# Side-chain swaps in a nanobody modelled against a DUF5615 protein

The target was a DUF5615 domain-containing protein from Betaproteobacteria.

Target sequence: MAALLLDENLPRSTADALARAGHDVLHIAQAEAAAEDRRVLALARASGRVLVTFDADFGDLVYRRGEPVPPAILYLRLHPIDGAVAAALVLQALDEPVQGQFVVCTREGLRRRALPPQP

Starting nanobody, numbered sequentially along the chain: QVQLQESGGGLVMTGGSLRLSCAVSGRTFNIIEFAWFRQAPGKEREFVSGMVSSNDATYSADSVKDRFTISRDKTKNTVYLQMNSLKPEDTAVYYCAAEGGTRYTPDNPDEGYNYWGQGTQVTVSS

Predicted complex (target, then binder):
Amino acid sequence: MAALLLDENLPRSTADALARAGHDVLHIAQAEAAAEDRRVLALARASGRVLVTFDADFGDLVYRRGEPVPPAILYLRLHPIDGAVAAALVLQALDEPVQGQFVVCTREGLRRRALPPQP
Amino acid sequence: QVQLQESGGGLVMTGGSLRLSCAVSGRTFNIIEFAWFRQAPGKEREFVSGMVSSNDATYSADSVKDRFTISRDKTKNTVYLQMNSLKPEDTAVYYCAAEGGTRYTPDNPDEGYNYWGQGTQVTVSS
């Protein structure tokens, strides 16, 4: 079981499938304006949750801009978006420990990188 | 439902301090974060400071992180924003927000919603 934070752009069907698989799923509520990526990242870190996202900008925040990191980031590169496939990719990534990793998840496979060390 | 009511705004001189209060009422069990936002005339609303509801961990925007502190008094159901070393660029309407998240379980999702206060004006003069 992992504690997951899904950003507002992930389908509810993805959140539901991950919860049915036995994970602790928190899905950010939809707002009138899109949540800023720095806020989402800070929430994932502060709550101790693995961030699940479609947004490539989180890599830039942690690798280039030095933002403090959550336990892990699962970046789904999925086009077109499909809620069931998104859930399957997350489950595949979670078959191995993800702590301290940035995982790029695609239909072709997973690529795992170490997140930047924290001071 | 959650209701938020801000107070404590006003006029203050550059270098001064002010503490904003946000009275929180209603059912907060689906609230994941309390936050302060602000909006200056002609600008977009921007994040100021936030606090995770489950453990009171805090974080702030870079522009205020050494000057503003979010805190909570659970016995009074009140969230605070302590603002020190105020500058004219801090002039804005400040909003308290309670941000929700949906917690999924296999049986029944527990829906969360976002709530906003009406705002309180802070004006910092030279």

All structures and changes in binding described here were predicted by computer, and none was measured at the bench.

## Pro106Arg

With Pro106Arg, binding was predicted to be poorer than for the starting template. In the binder's CDR3, Pro106 had rested against target Arg20 and hydrogen-bonded to it through the backbone. The mutant could not be placed reliably, so the new contacts were unknown, and the template stayed.

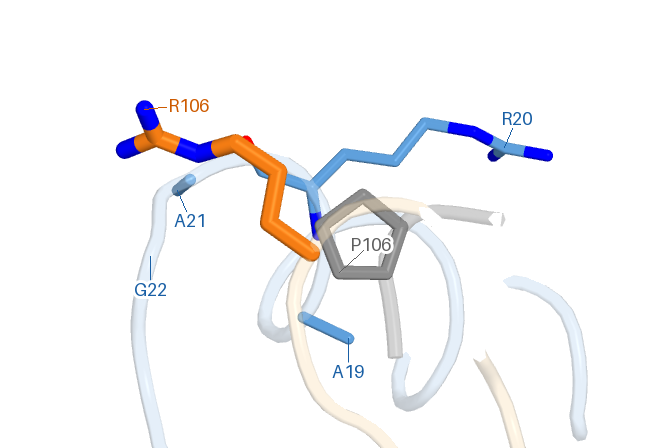
Pro106Arg near target Ala19 and Arg20, with the old side chain gray, the new one orange and target residues blue. These views use one predicted model apiece and draw its polar contacts as dashes; only those that persist from model to model count as bonds in the text.

## Tyr104Glu

The predicted consequence of Tyr104Glu was weakened binding. This CDR3 tyrosine had hydrogen-bonded to target Arg12, lain against Ala15, Asp16, Val25 and His27, and paired backbones with Val25. The mutant's position was uncertain, but a carboxylate plausibly suited neither the nonpolar surface nor the acidic Asp16. Tyrosine was retained.

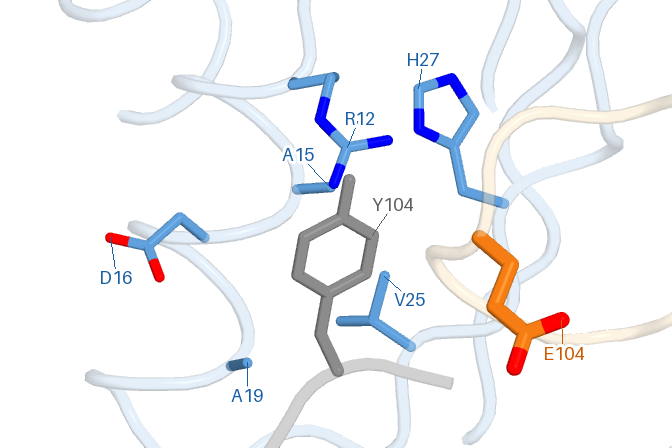
Tyr104Glu overlaid on the template's pose, with target Arg12, Asp16 and Val25.

## Tyr59Phe/Glu99Met

The interaction made by Tyr59Phe/Glu99Met was expected to lose strength against the template. Tyr59 in CDR2 had touched target Ala42, and Glu99 in CDR3 had formed a salt bridge with target Arg39. A hydroxyl and a charge went together, and without a dependable model neither could be blamed. The pair was set aside.

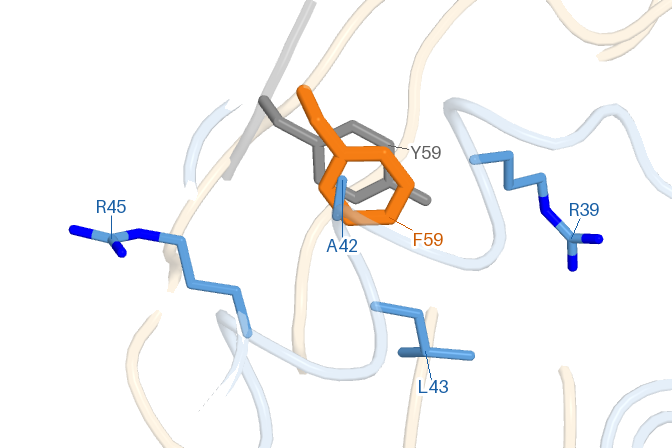
Tyr59Phe with target Arg39, Ala42 and Leu43.

## Ile32Glu/Tyr59Phe/Gly101Asp/Thr102Pro

Once Ile32Glu/Tyr59Phe/Gly101Asp/Thr102Pro was introduced, predicted binding was poorer, and the template stood. No clear binding mode emerged. Ile32 in CDR1 had contacted target Leu26 and Leu43, and Gly101 had grazed Leu26, so two acids may have faced greasy surface. Proline, lacking an amide hydrogen, might also have disrupted the backbone bond from binder Thr102 to target His27.

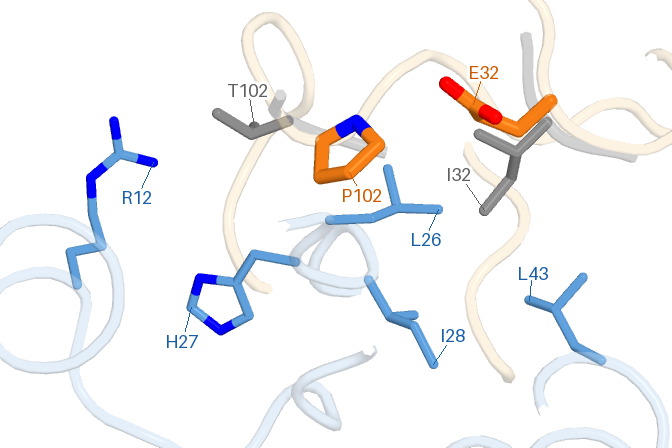
Thr102Pro and Ile32Glu overlaid on the template's pose, with target Leu26, His27 and Leu43.

## Gly100Phe

Weakened binding was the computed consequence of Gly100Phe, which was dropped. This CDR3 glycine had shared a backbone hydrogen bond with target Ala29. Although the mutant's placement was doubtful, the close approach of the two chains may have depended on glycine's small size or flexibility.

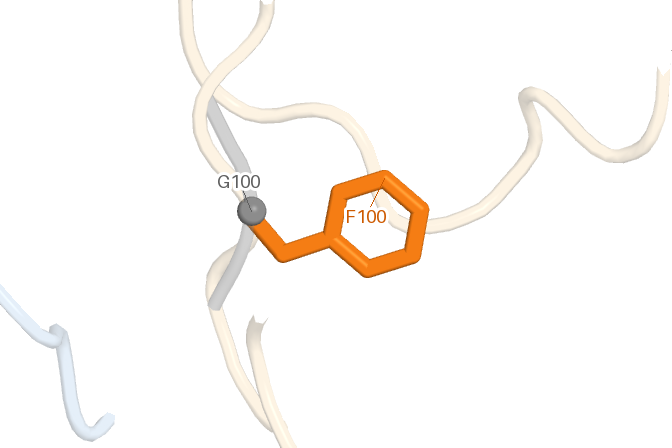
Gly100Phe, with no target residue close enough to be drawn.

## Gly101Ala/Pro106Arg

The Gly101Ala/Pro106Arg mutant was predicted to gain strength over the template, and replaced it. Where Gly101 had only skimmed target Leu26, His27 and Ala29, alanine settled against Leu26. Binder Arg106 made little contact with target Arg20. Since Pro106Arg alone had fared worse, alanine appeared responsible, perhaps by adding nonpolar contact and steadying the loop.

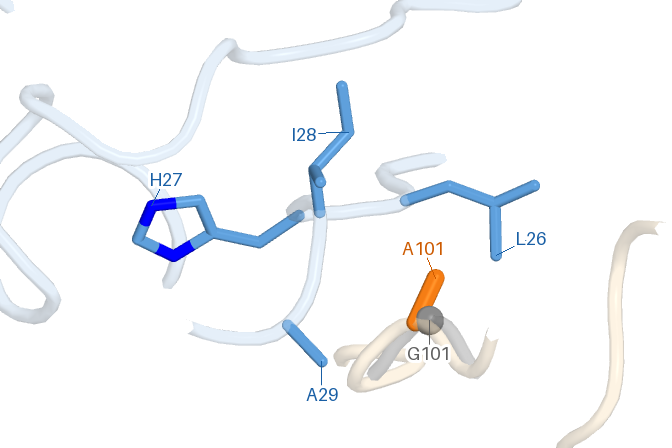
Gly101Ala with target Leu26, His27 and Ala29.

## Glu33Lys/Asn114His

With Glu33Lys/Asn114His, binding was likely to be far poorer, and neither swap was kept. Glu33 in CDR1 had paired with target Arg39 and touched Leu43, whereas Asn114 in CDR3 had merely brushed target residues 29 to 31. The mutant found no reliable fit. Charge reversal opposite Arg39 was a plausible, though unisolated, cause.

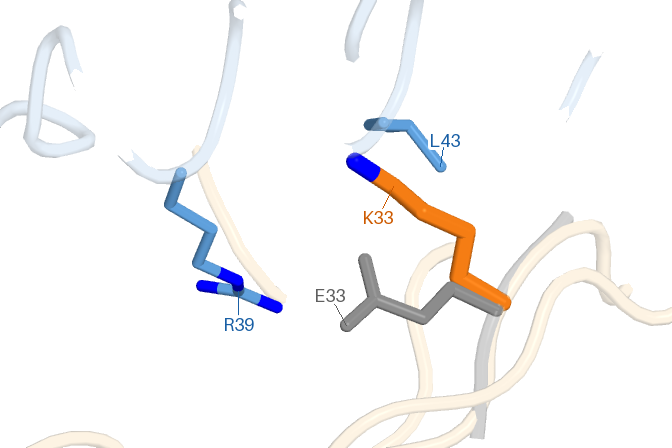
Glu33Lys overlaid on the template's pose, with target Arg39 and Leu43.

## Glu99Arg

The modelled consequence of Glu99Arg was strengthened binding. Binder residue 99 gave up its salt bridge to target Arg39, formed another with Glu36 and leaned on Ile28. These gains apparently outweighed the like charge of nearby Arg39. The mutant became the template.

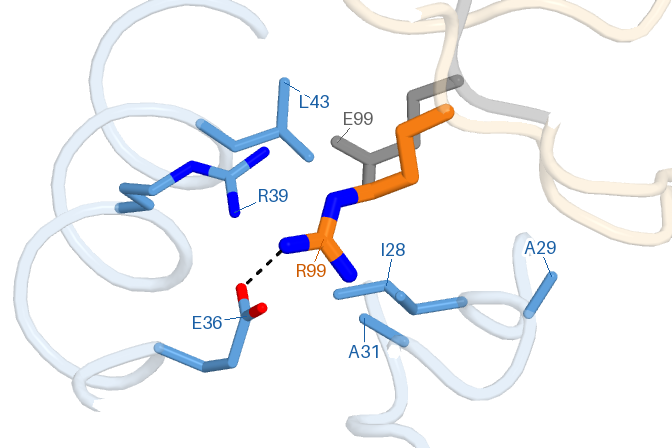
Glu99Arg with target Ile28, Glu36 and Arg39.

## Phe29Leu/Tyr59Phe

Phe29Leu/Tyr59Phe was predicted to keep roughly the strength of the template, and was not adopted. Binder residue 29, in CDR1, made no lasting contact in either form. The ring at 59 exchanged target Ala42 for Arg39, and binder Arg106 gained a hydrogen bond to the target's Arg20 backbone, without net benefit.

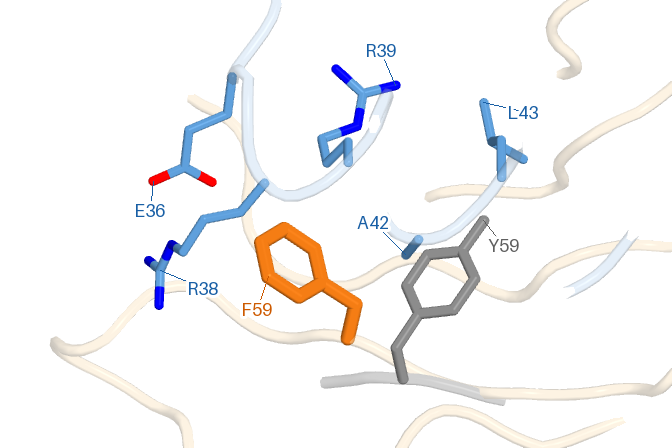
Tyr59Phe with target Arg39, Ala42 and Leu43.

## Ile32Val/Glu33Leu/Val52Ile/Ala101Gly

When Ile32Val/Glu33Leu/Val52Ile/Ala101Gly was made, expected binding was much poorer, so the template remained. The mutant could not be positioned with confidence. It lacked the acid that had paired with target Arg39 and the methyl that had met Leu26. It also resized binder Ile32 and CDR2's Val52, both of which had touched target Leu43. Any of these could have contributed.

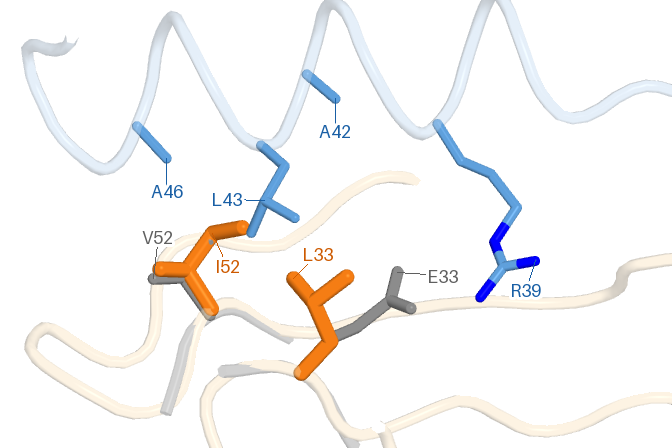
Val52Ile and Glu33Leu overlaid on the template's pose, with target Arg39, Leu43 and Ala46.

## Arg99Met/Glu111Pro

The predicted consequence of Arg99Met/Glu111Pro was greatly weakened binding, and both swaps were discarded. They removed the charges behind two CDR3 salt bridges, from Arg99 to target Glu36 and from Glu111 to target Arg12. Proline may also have distorted the loop, but the model was too uncertain to separate these effects.

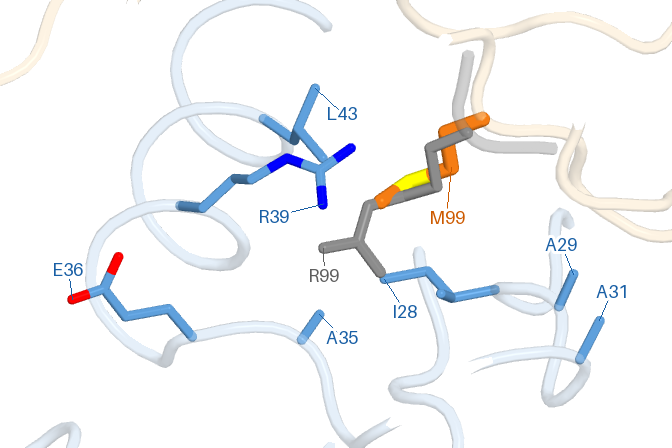
Arg99Met with target Ile28, Glu36 and Arg39.

## Arg99Trp/Thr105Phe

The interaction made by Arg99Trp/Thr105Phe was computed to lose much strength against the template, which was retained. Binder Arg99 had reached target Ile28 and Glu36, while Thr105 had scarcely met target Ala19. No trustworthy arrangement was found, possibly because one or both rigid rings crowded CDR3.

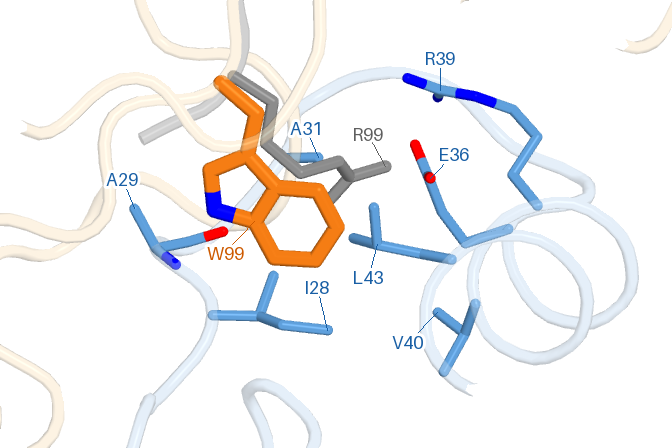
Arg99Trp overlaid on the template's pose, with target Ile28, Glu36 and Arg39.

## Ile31Thr/Tyr59Phe/Arg99Met/Tyr113Asp

With Ile31Thr/Tyr59Phe/Arg99Met/Tyr113Asp, binding was predicted to be better, giving a new template. Binder Phe59 covered target Ala42, Leu43 and Ala46, a nonpolar helical patch where tyrosine had reached only Ala42. Met99 lay against target Arg39 in place of Ile28 and Glu36, and binder Arg103 gained a salt bridge to target Asp24.

Binder residue 31 stayed clear of the target, and 113 still only grazed target Ala29. No single swap could be credited. Phe59 and Met99 had fared worse together in the starting design, so their value apparently depended on context.

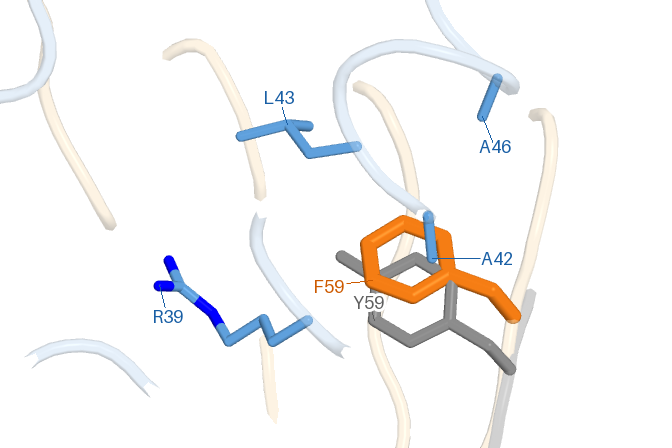
Tyr59Phe with target Ala42, Leu43 and Ala46.

## Ala57Lys/Tyr104Ile

The expected consequence of Ala57Lys/Tyr104Ile was preserved binding, leaving the template unchanged. Lys57 in CDR2 touched target Ala46, as alanine had. Binder Ile104 lost the hydrogen bond to target Arg12 but kept the Val25 backbone bond and contacted Arg12, Ala15, Ala19 and Val25. Given the glutamate result, nonpolar bulk seemed more important here than the hydroxyl.

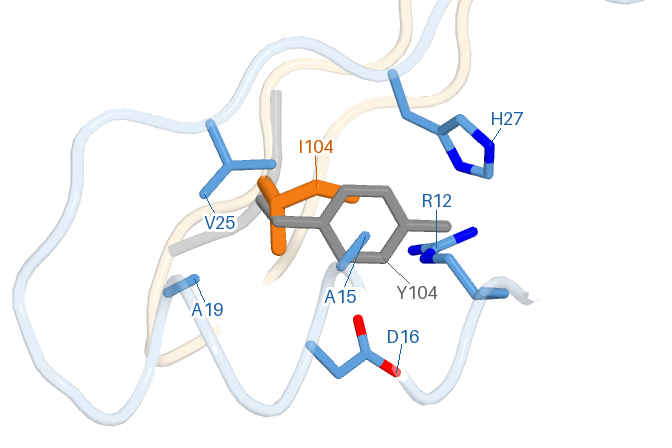
Tyr104Ile with target Arg12, Ala15, Ala19 and Val25.

## Phe59Met/Ala101Ser/Thr102Leu/Asp113Met

Phe59Met/Ala101Ser/Thr102Leu/Asp113Met was predicted to fall far below the template in strength, and was not kept. The binder shifted. Its Leu102 left target His27 for Ala15, Ala19 and Val25, part of the site Tyr104 had held, and Ser101 traded target Leu26 for a hydrogen bond to Asp24. Met59 missed target Ala46, Met113 made no stable contact, and Gly100 lost its backbone bond. CDR3 appeared to have slipped out of register.

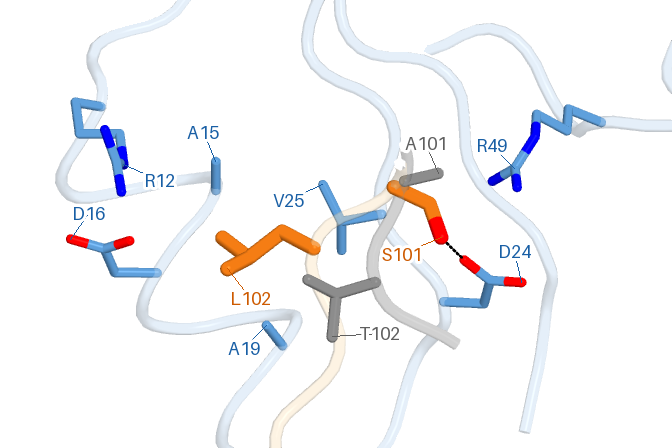
Thr102Leu and Ala101Ser with target Ala15, Asp24 and Val25, the old binder overlaid on the new pose.

## Val52Thr/Gly100Asn/Gly112Arg/Asp113Glu

After Val52Thr/Gly100Asn/Gly112Arg/Asp113Glu, modelled binding was far poorer, and the template held. Binder Thr52 still touched target Ala46, but Asn55 lost its hydrogen bond to that residue and Phe59 its contact. Asn100 forfeited the backbone bond to target Ala29, while Arg112 and Glu113 offered little. The loss at 100 again suggested a need for glycine, although no swap was isolated.

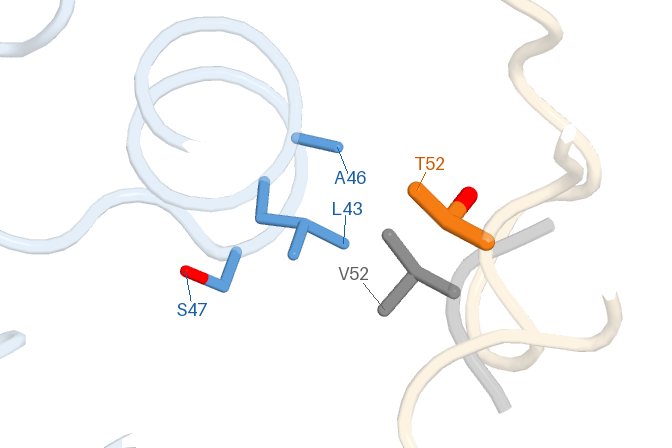
Val52Thr with target Leu43, Ala46 and Ser47.

## Glu33Gln/Asn114Trp

Sharply weakened binding was the predicted consequence of Glu33Gln/Asn114Trp, and neither swap was carried forward. Glutamine lacked the charge for the salt bridge to target Arg39, and tryptophan displaced an asparagine that had hydrogen-bonded to the target's Gln30 backbone. With no secure placement for the mutant, either loss could have mattered.

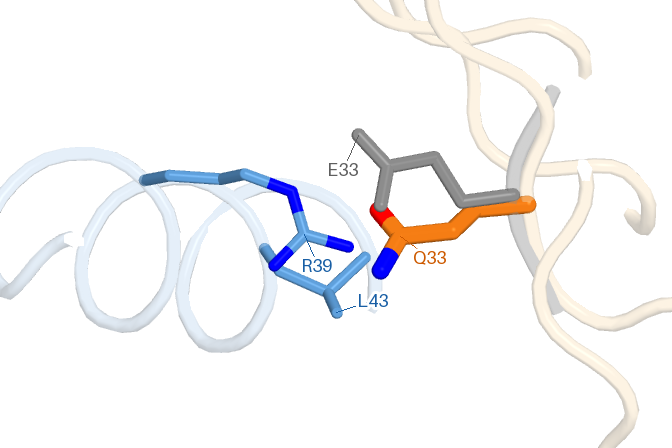
Glu33Gln overlaid on the template's pose, with target Arg39 and Leu43.

## The resulting design

The best design carried Ile31Thr/Tyr59Phe/Glu99Met/Gly101Ala/Pro106Arg/Tyr113Asp. Its predicted binding was far better than at the start, and its interface was modelled with moderate confidence.

Final sequence: QVQLQESGGGLVMTGGSLRLSCAVSGRTFNTIEFAWFRQAPGKEREFVSGMVSSNDATFSADSVKDRFTISRDKTKNTVYLQMNSLKPEDTAVYYCAAMGATRYTRDNPDEGDNYWGQGTQVTVSS

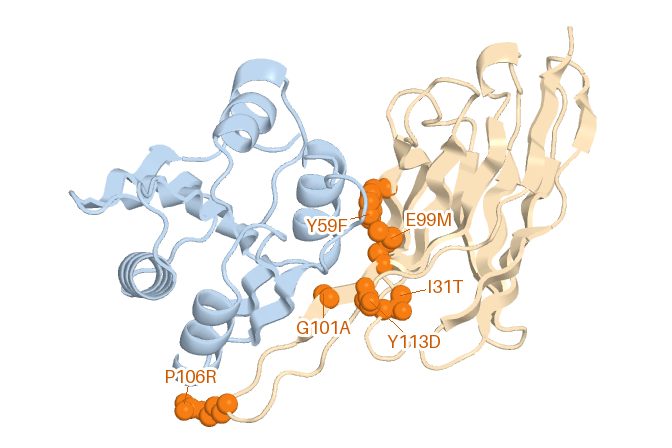
The final complex, with the target pale blue, the binder pale orange and side chains that differ from the start as orange spheres.

## What the target asked of a binder

The predictions favored a CDR3 whose backbone bonded, at positions 100, 102 and 104, to target Val25 through Ala29. That fit went with glycine at 100, alanine at 101 against target Leu26, threonine at 102, and tyrosine or isoleucine at 104. On the target helix bearing Ala42, Leu43 and Ala46, they favored nonpolar cover from binder Ile32, Val52 and, in the final setting, Phe59.

The best model paired binder Glu33, Asp62, Arg103 and Glu111 with target Arg39, Arg38, Asp24 and Arg12, respectively. Every mutant lacking Glu33 fared far worse, though each carried other swaps. Binder position 99 was more accommodating, taking arginine or, in a suitable background, methionine.

The predictions argued against a side chain at 100 and an acid at 104. Less directly, they discouraged acids facing the target's leucines, proline at 102 or 111, leucine at 102, and bulky rings at 99, 105 or 114.